The target is a DUF309 domain-containing protein from Sulfurospirillum: MKAIEHFLEVVSKDEFVEGHEVLEEEWKRLKHTPMFENEAKILKGLINASTALALACKGKKEGAIRVWQTYEKYAPLIQITPSESQALYQKAQKLLAQKYTLYM

The starting binder is a nanobody, numbered sequentially rather than by an antibody scheme: EVQLVESGGGLVQPGRSLTLSCAASGFTISTNAMGWYRQAPGKQRELVAAIVNGSIDDADSVKGRFTISRDNAKNSIYLQMNSLRPEDTALYYCAANDRVTLIFYWGQGTQVTVSS

Structure prediction before any mutation:
Amino acid sequence: MKAIEHFLEVVSKDEFVEGHEVLEEEWKRLKHTPMFENEAKILKGLINASTALALACKGKKEGAIRVWQTYEKYAPLIQITPSESQALYQKAQKLLAQKYTLYM
Amino acid sequence: EVQLVESGGGLVQPGRSLTLSCAASGFTISTNAMGWYRQAPGKQRELVAAIVNGSIDDADSVKGRFTISRDNAKNSIYLQMNSLRPEDTALYYCAANDRVTLIFYWGQGTQVTVSS
Repeated sequence: MKAIEHFLEVVSKDEFVEGHEVLEEEWKRLKHTPMFENEAKILKGLINASTALALACKGKKEGAIRVWQTYEKYAPLIQITPSESQALYQKAQKLLAQKYTLYM
Repeated sequence: EVQLVESGGGLVQPGRSLTLSCAASGFTISTNAMGWYRQAPGKQRELVAAIVNGSIDDADSVKGRFTISRDNAKNSIYLQMNSLRPEDTALYYCAANDRVTLIFYWGQGTQVTVSS
């Protein structure tokens, strides 16, 4: 199972701490490879979105808003970054938008 | 219908300054995340500067030289580019996250060329 598929699964179940954890290793792998610079930033954004939702669920709204800003900064890259996982990143955007409406 | 329209690009000499504008329509910029991105020939598009919830964040490559600002009355953001270098040559794009619809939008881009 790709890390992004696992992310979609756990985030759909409101397991937001897991959402952070399942992407972290893939992000570390890609961030040291210049060819994947934008994809690494996309992953960093998704990780922070999941962290923000976890903070929101714990009542830490100010911290959640600040952390979500990293996702907002990098999310526009999803539409324009070629990747085998591009469709899955787009699904993650839609899922995160739904969770944002519920918890933030 | 949301639209972002960039302007202000052009040919400038190294060391000079240029101001880019992005006029937004179909949504209000004051409550939304907005940013400038650039794409140099043969490279992927990269973040240059963003304004998010009143906070400003810059890329390291432009730190101290470029400044993003917002004019809510004109529903526009700007990029002030100082001390321009040939490596700043790129197509510069405006992008926005509409926090009401949760949709992300891109402008068409404006070309900046820094050359002797």

The site is largely helical, with the target's polar Gln69, Glu72 and Lys73 alongside its hydrophobic Trp68, Pro76, Ile80 and Tyr100. All structures here are computed, and their effects on binding are predicted, not measured.

What does Arg99Lys do in CDR3, where the arginine forms a salt bridge with target Glu72?

Result: Predicted binding is about the same, and the start remains the running best. Lysine keeps the bridge, so either positive side chain seems to serve.

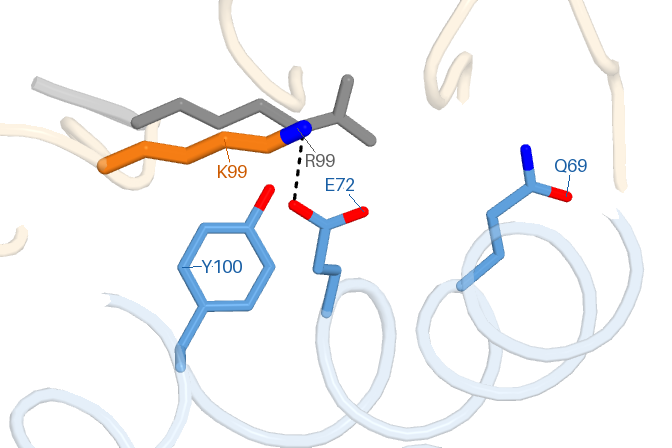
Arg99Lys, with the old side chain gray, the new one orange, and target Gln69, Glu72 and Tyr100 blue. Here and below, any dashes link polar atoms that lie close in one sampled model; the discussion ignores those that don't recur across predictions.

In CDR2, Val52 rests against target Gln69. What follows from Val52Ser?

Result: The variant is predicted to bind better and becomes the running best. Serine adds a hydrogen bond to Gln69, which binder Thr31 and Ala33 now also reach. A small polar group probably suits this amide neighbour.

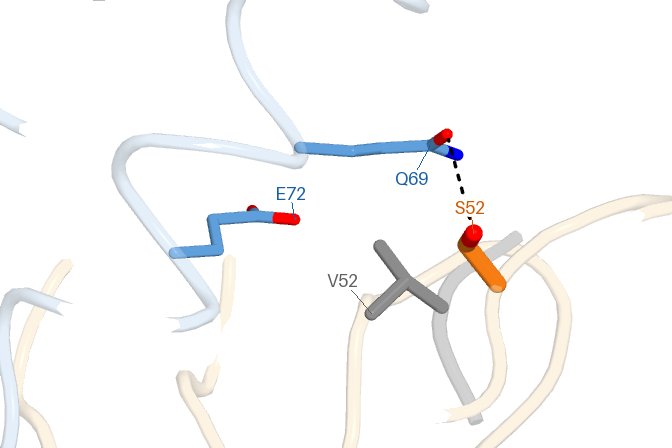
Val52Ser beside target Gln69 and Glu72.

What about Ser55Gly together with Arg99Asn? The CDR2 serine has no steady partner, while the arginine pairs with target Glu72.

Result: A predicted loss. Gly55 only grazes target Lys73, Asn99 hardly reaches Glu72, and binder Ser52 loses its hydrogen bond. The missing salt bridge may contribute, but the two effects are entangled.

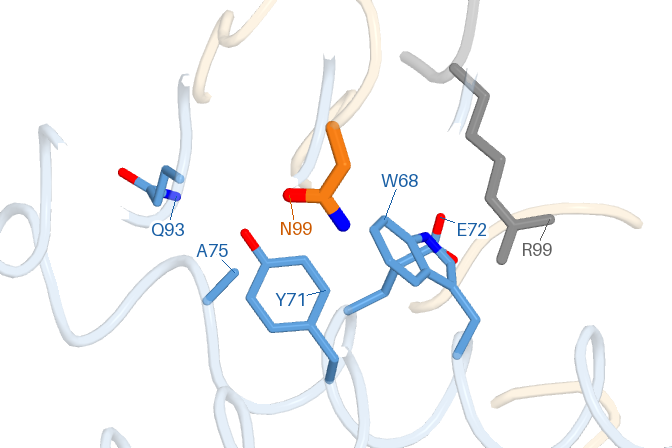
Arg99Asn near target Trp68, Glu72 and Gln93, with the old binder overlaid on the new pose.

How does Arg99Asn fare alone, replacing that same partner of target Glu72?

Result: It is predicted to bind far worse than the running best. Asparagine merely brushes target Glu72 and Tyr100, apparently supplying nothing in place of the bridge. The previous loss was smaller, suggesting that Gly55 cushioned it.

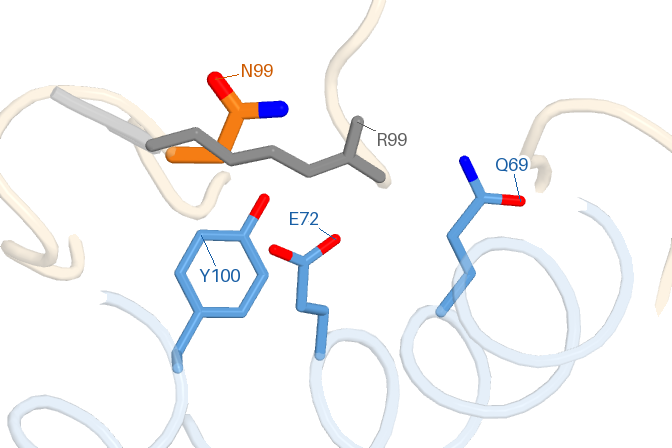
Arg99Asn with target Gln69, Glu72 and Tyr100.

Phe104 in CDR3 lies against target Tyr71, Glu72, Ala75, Pro76 and Gln93. What does Phe104Glu bring?

Result: A large predicted loss. Glutamate hydrogen-bonds to Gln93 but gives up the ring's broad packing, and binder Asp57 loses its salt bridge. This patch probably needs a large nonpolar surface.

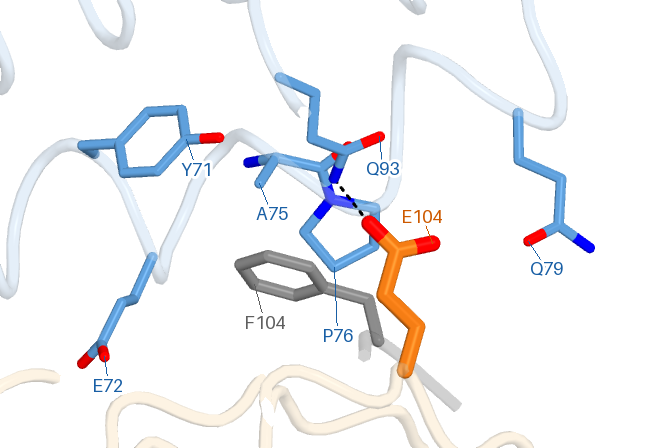
Phe104Glu among target Tyr71, Ala75, Pro76 and Gln93.

Suppose Ser52Val comes with Asp98Pro. The serine hydrogen-bonds to target Gln69, and the CDR3 aspartate has no lasting target contact. What happens?

Result: The pair is predicted to weaken binding greatly. Valine touches Gln69 without the bond, and proline finds no partner. Lost polarity, a constrained loop or both could be responsible.

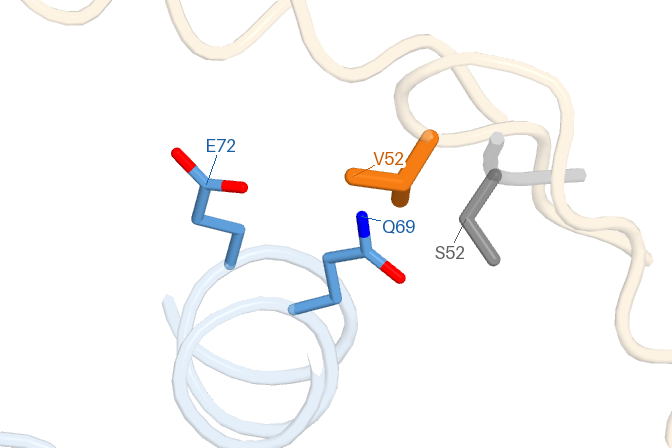
Ser52Val beside target Gln69 and Glu72.

Ala33 in CDR1 touches target Gln69 and Glu72, with a backbone hydrogen bond to the latter. How does Ala33Asn compare?

Result: It is less likely to bind, by the model. Asparagine retains only the packing against Glu72, and binder Thr31 loses its bond to Gln69. Space here may be too tight for the larger residue.

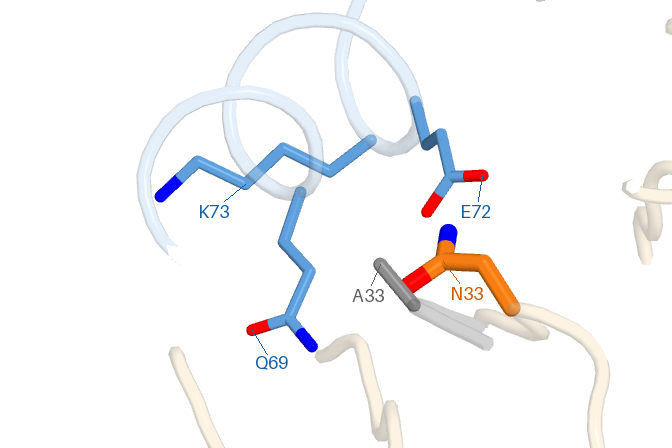
Ala33Asn with target Gln69, Glu72 and Lys73.

What does Ser52Thr do, given that the serine both touches and hydrogen-bonds to target Gln69?

Result: Predicted binding holds level, and serine stays. Threonine touches Gln69 without the bond, so having a small polar residue may matter more than that particular link.

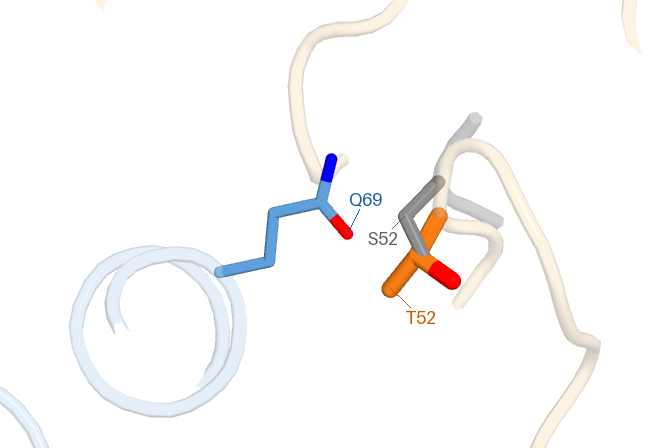
Ser52Thr next to target Gln69.

In CDR3, Arg99 bridges to target Glu72, and Leu102 leans on target Ala97 and Tyr100. What comes of Arg99Asn with Leu102Ala?

Result: A predicted gain, and both mutations enter the running best. Asn99 now hydrogen-bonds to target Trp68 and Glu72 and lies against Tyr100. Ala102 meets target Gln93 and Lys94, its backbone bonding to Gln93. Since Arg99Asn alone was a large predicted loss, the smaller residue at 102 plausibly lets the loop settle where asparagine is useful. Leu102Ala is untested by itself.

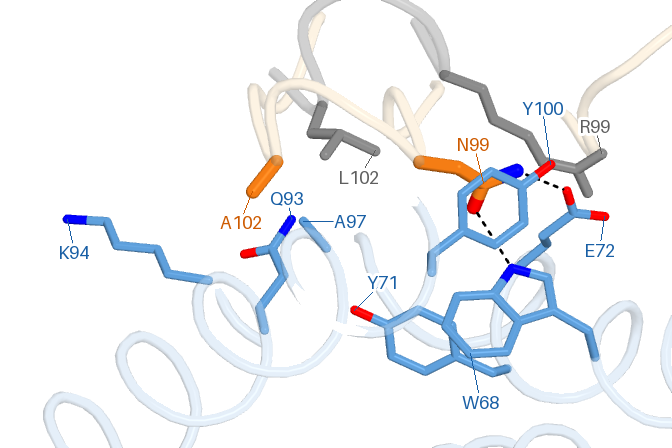
Arg99Asn and Leu102Ala near target Trp68, Glu72, Gln93 and Tyr100, with the old binder overlaid on the new pose.

Asn53 in CDR2 hydrogen-bonds through its backbone to target Gln69. What is the effect of Asn53Lys?

Result: It is predicted to strengthen binding and is carried forward. Lysine has no steady target contact, so its own interactions do not explain this. Contacts elsewhere come and go, including a new bond from framework Gln44 to the backbone of target Met35.

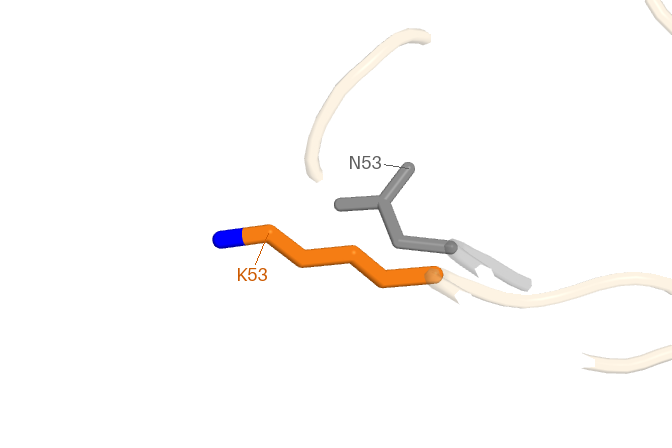
Asn53Lys, with the old binder overlaid on the new pose and no target residue near enough to draw.

In this background, binder Ser52 still hydrogen-bonds to target Gln69. How does Ser52Val fare alone?

Result: The variant is far less likely to bind, by the model. Valine offers only packing, and neighbouring binder Ser55 also loses its bond to Gln69. A purely nonpolar side chain seems to unsettle this polar cluster.

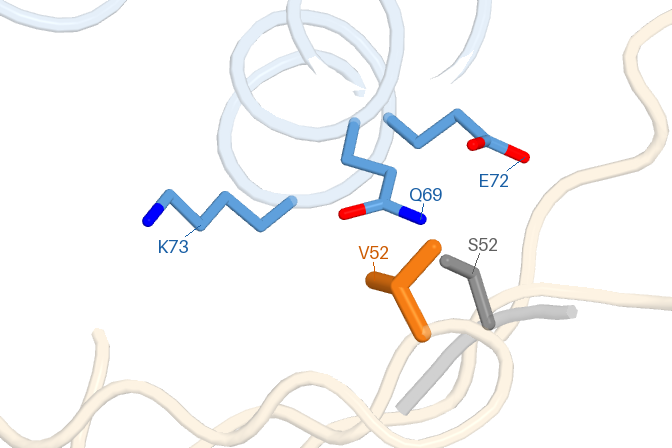
Ser52Val with target Gln69, Glu72 and Lys73.

And Ser55Gly alone, now that this serine hydrogen-bonds to target Gln69?

Result: It is predicted to bind better, giving a new running best. Glycine bonds to Gln69 through its backbone, while binder Ala95 and Ala102 gain contact with target Pro76 and Lys94, respectively. Glycine's backbone freedom may ease the CDR2 turn into place.

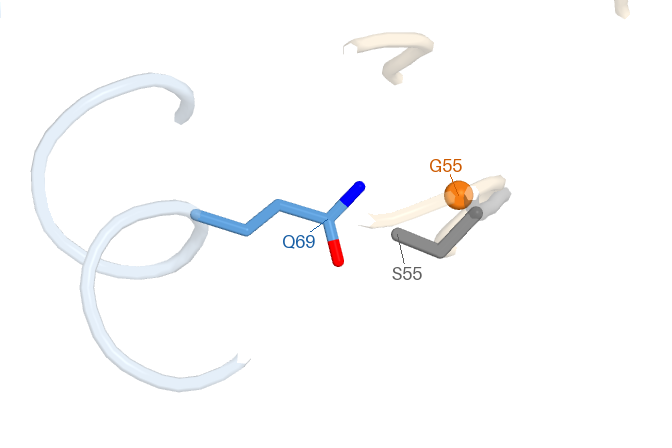
Ser55Gly beside target Gln69.

Val100 in CDR3 sits against the target's Tyr100. What does Val100Thr change?

Result: Essentially nothing in predicted binding, so valine stays. Threonine keeps the contact, probably because it has much the same branched shape.

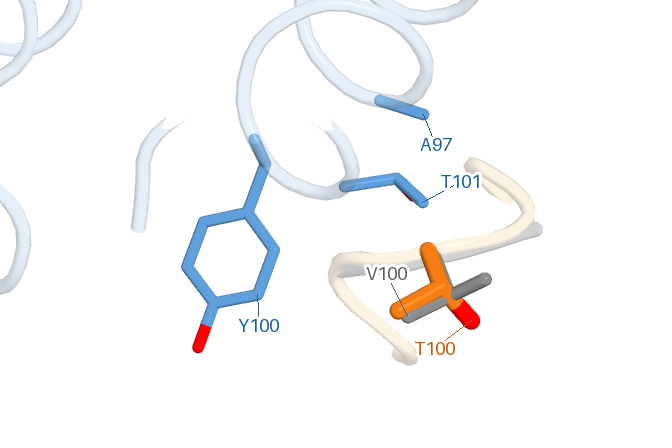
Val100Thr near target Ala97, Tyr100 and Thr101.

Binder Lys53 now just brushes target Ile65. Where does Lys53Gln lead?

Result: A predicted tie, and lysine is retained. Glutamine rests more fully on Ile65, but that contact appears to add little.

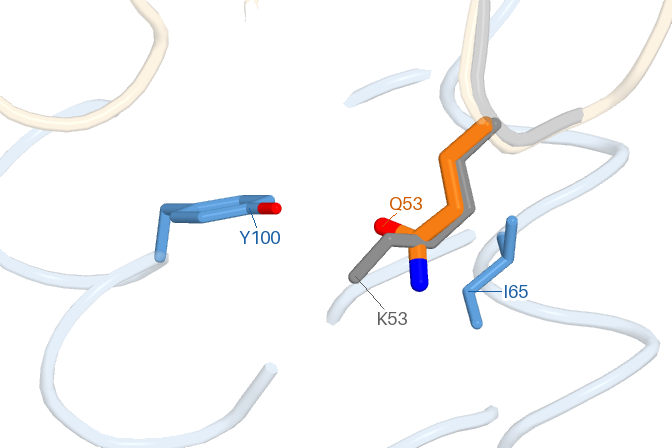
Lys53Gln with target Ile65 and Tyr100.

Asp57 in CDR2 lies against target Lys73 and forms a salt bridge with it. What happens with Asp57Tyr?

Result: The mutation is predicted to weaken binding sharply. The nanobody docks differently, with tyrosine hydrogen-bonding to target Lys41 and touching target Leu77. The charge pair probably helps set the orientation, a role that a bulky neutral ring would fill poorly.

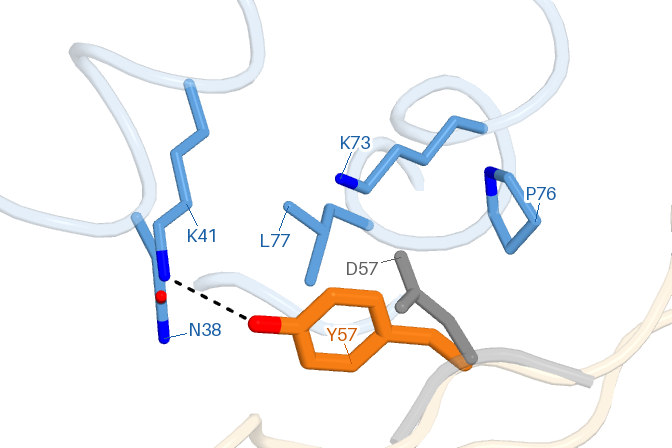
Asp57Tyr near target Lys41, Lys73 and Leu77, with the old binder overlaid on the new pose.

Binder Asn99 hydrogen-bonds to target Trp68 and Glu72 and touches target Tyr100. How does Asn99Met compare?

Result: It is predicted to bind worse. Methionine touches all three, plus target Tyr71, but makes neither hydrogen bond, and binder Val100 loses its contact. Extra packing apparently cannot repay the lost polar fit.

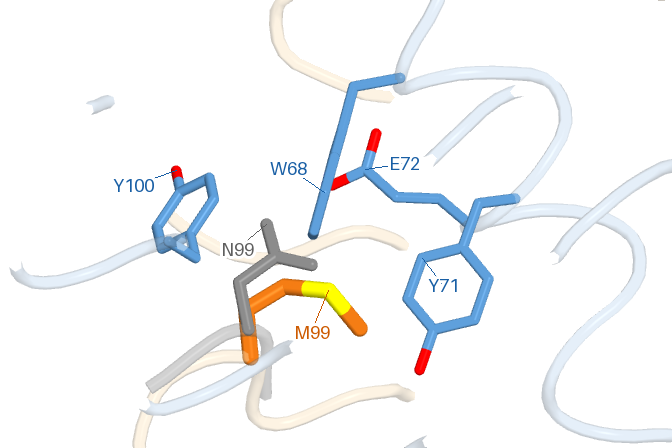
Asn99Met among target Trp68, Tyr71, Glu72 and Tyr100.

The best design overall carries Val52Ser, Asn53Lys, Ser55Gly, Arg99Asn and Leu102Ala. It is predicted to bind far better than the start, with a confidently modelled interface.

Its sequence is: EVQLVESGGGLVQPGRSLTLSCAASGFTISTNAMGWYRQAPGKQRELVAAISKGGIDDADSVKGRFTISRDNAKNSIYLQMNSLRPEDTALYYCAANDNVTAIFYWGQGTQVTVSS

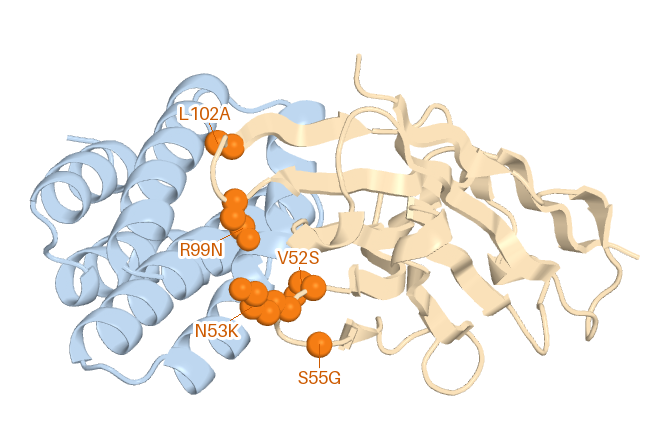
The final complex, with the target pale blue, the binder pale orange and side chains that differ from the start as orange spheres.

What, then, does this target want? Around its Gln69, Glu72 and Lys73, the predictions favor compact binder residues: alanine at 33, serine or threonine at 52, glycine at 55, and aspartate at 57 to meet the lysine's charge. Lysine and glutamine do about equally well at 53, for no clear structural reason.

Over target Pro76, they favor aromatic packing from binder Phe104, accompanied by framework Tyr37 and Trp106, which are never varied. At binder position 99, a positive side chain serves when 102 is leucine, but asparagine paired with Ala102 is predicted to do better. Position 100 accepts valine or threonine.

The predictions argue against valine at 52, asparagine at 33, tyrosine at 57, glutamate at 104 and methionine at 99, and against introducing Asn99 while Leu102 remains.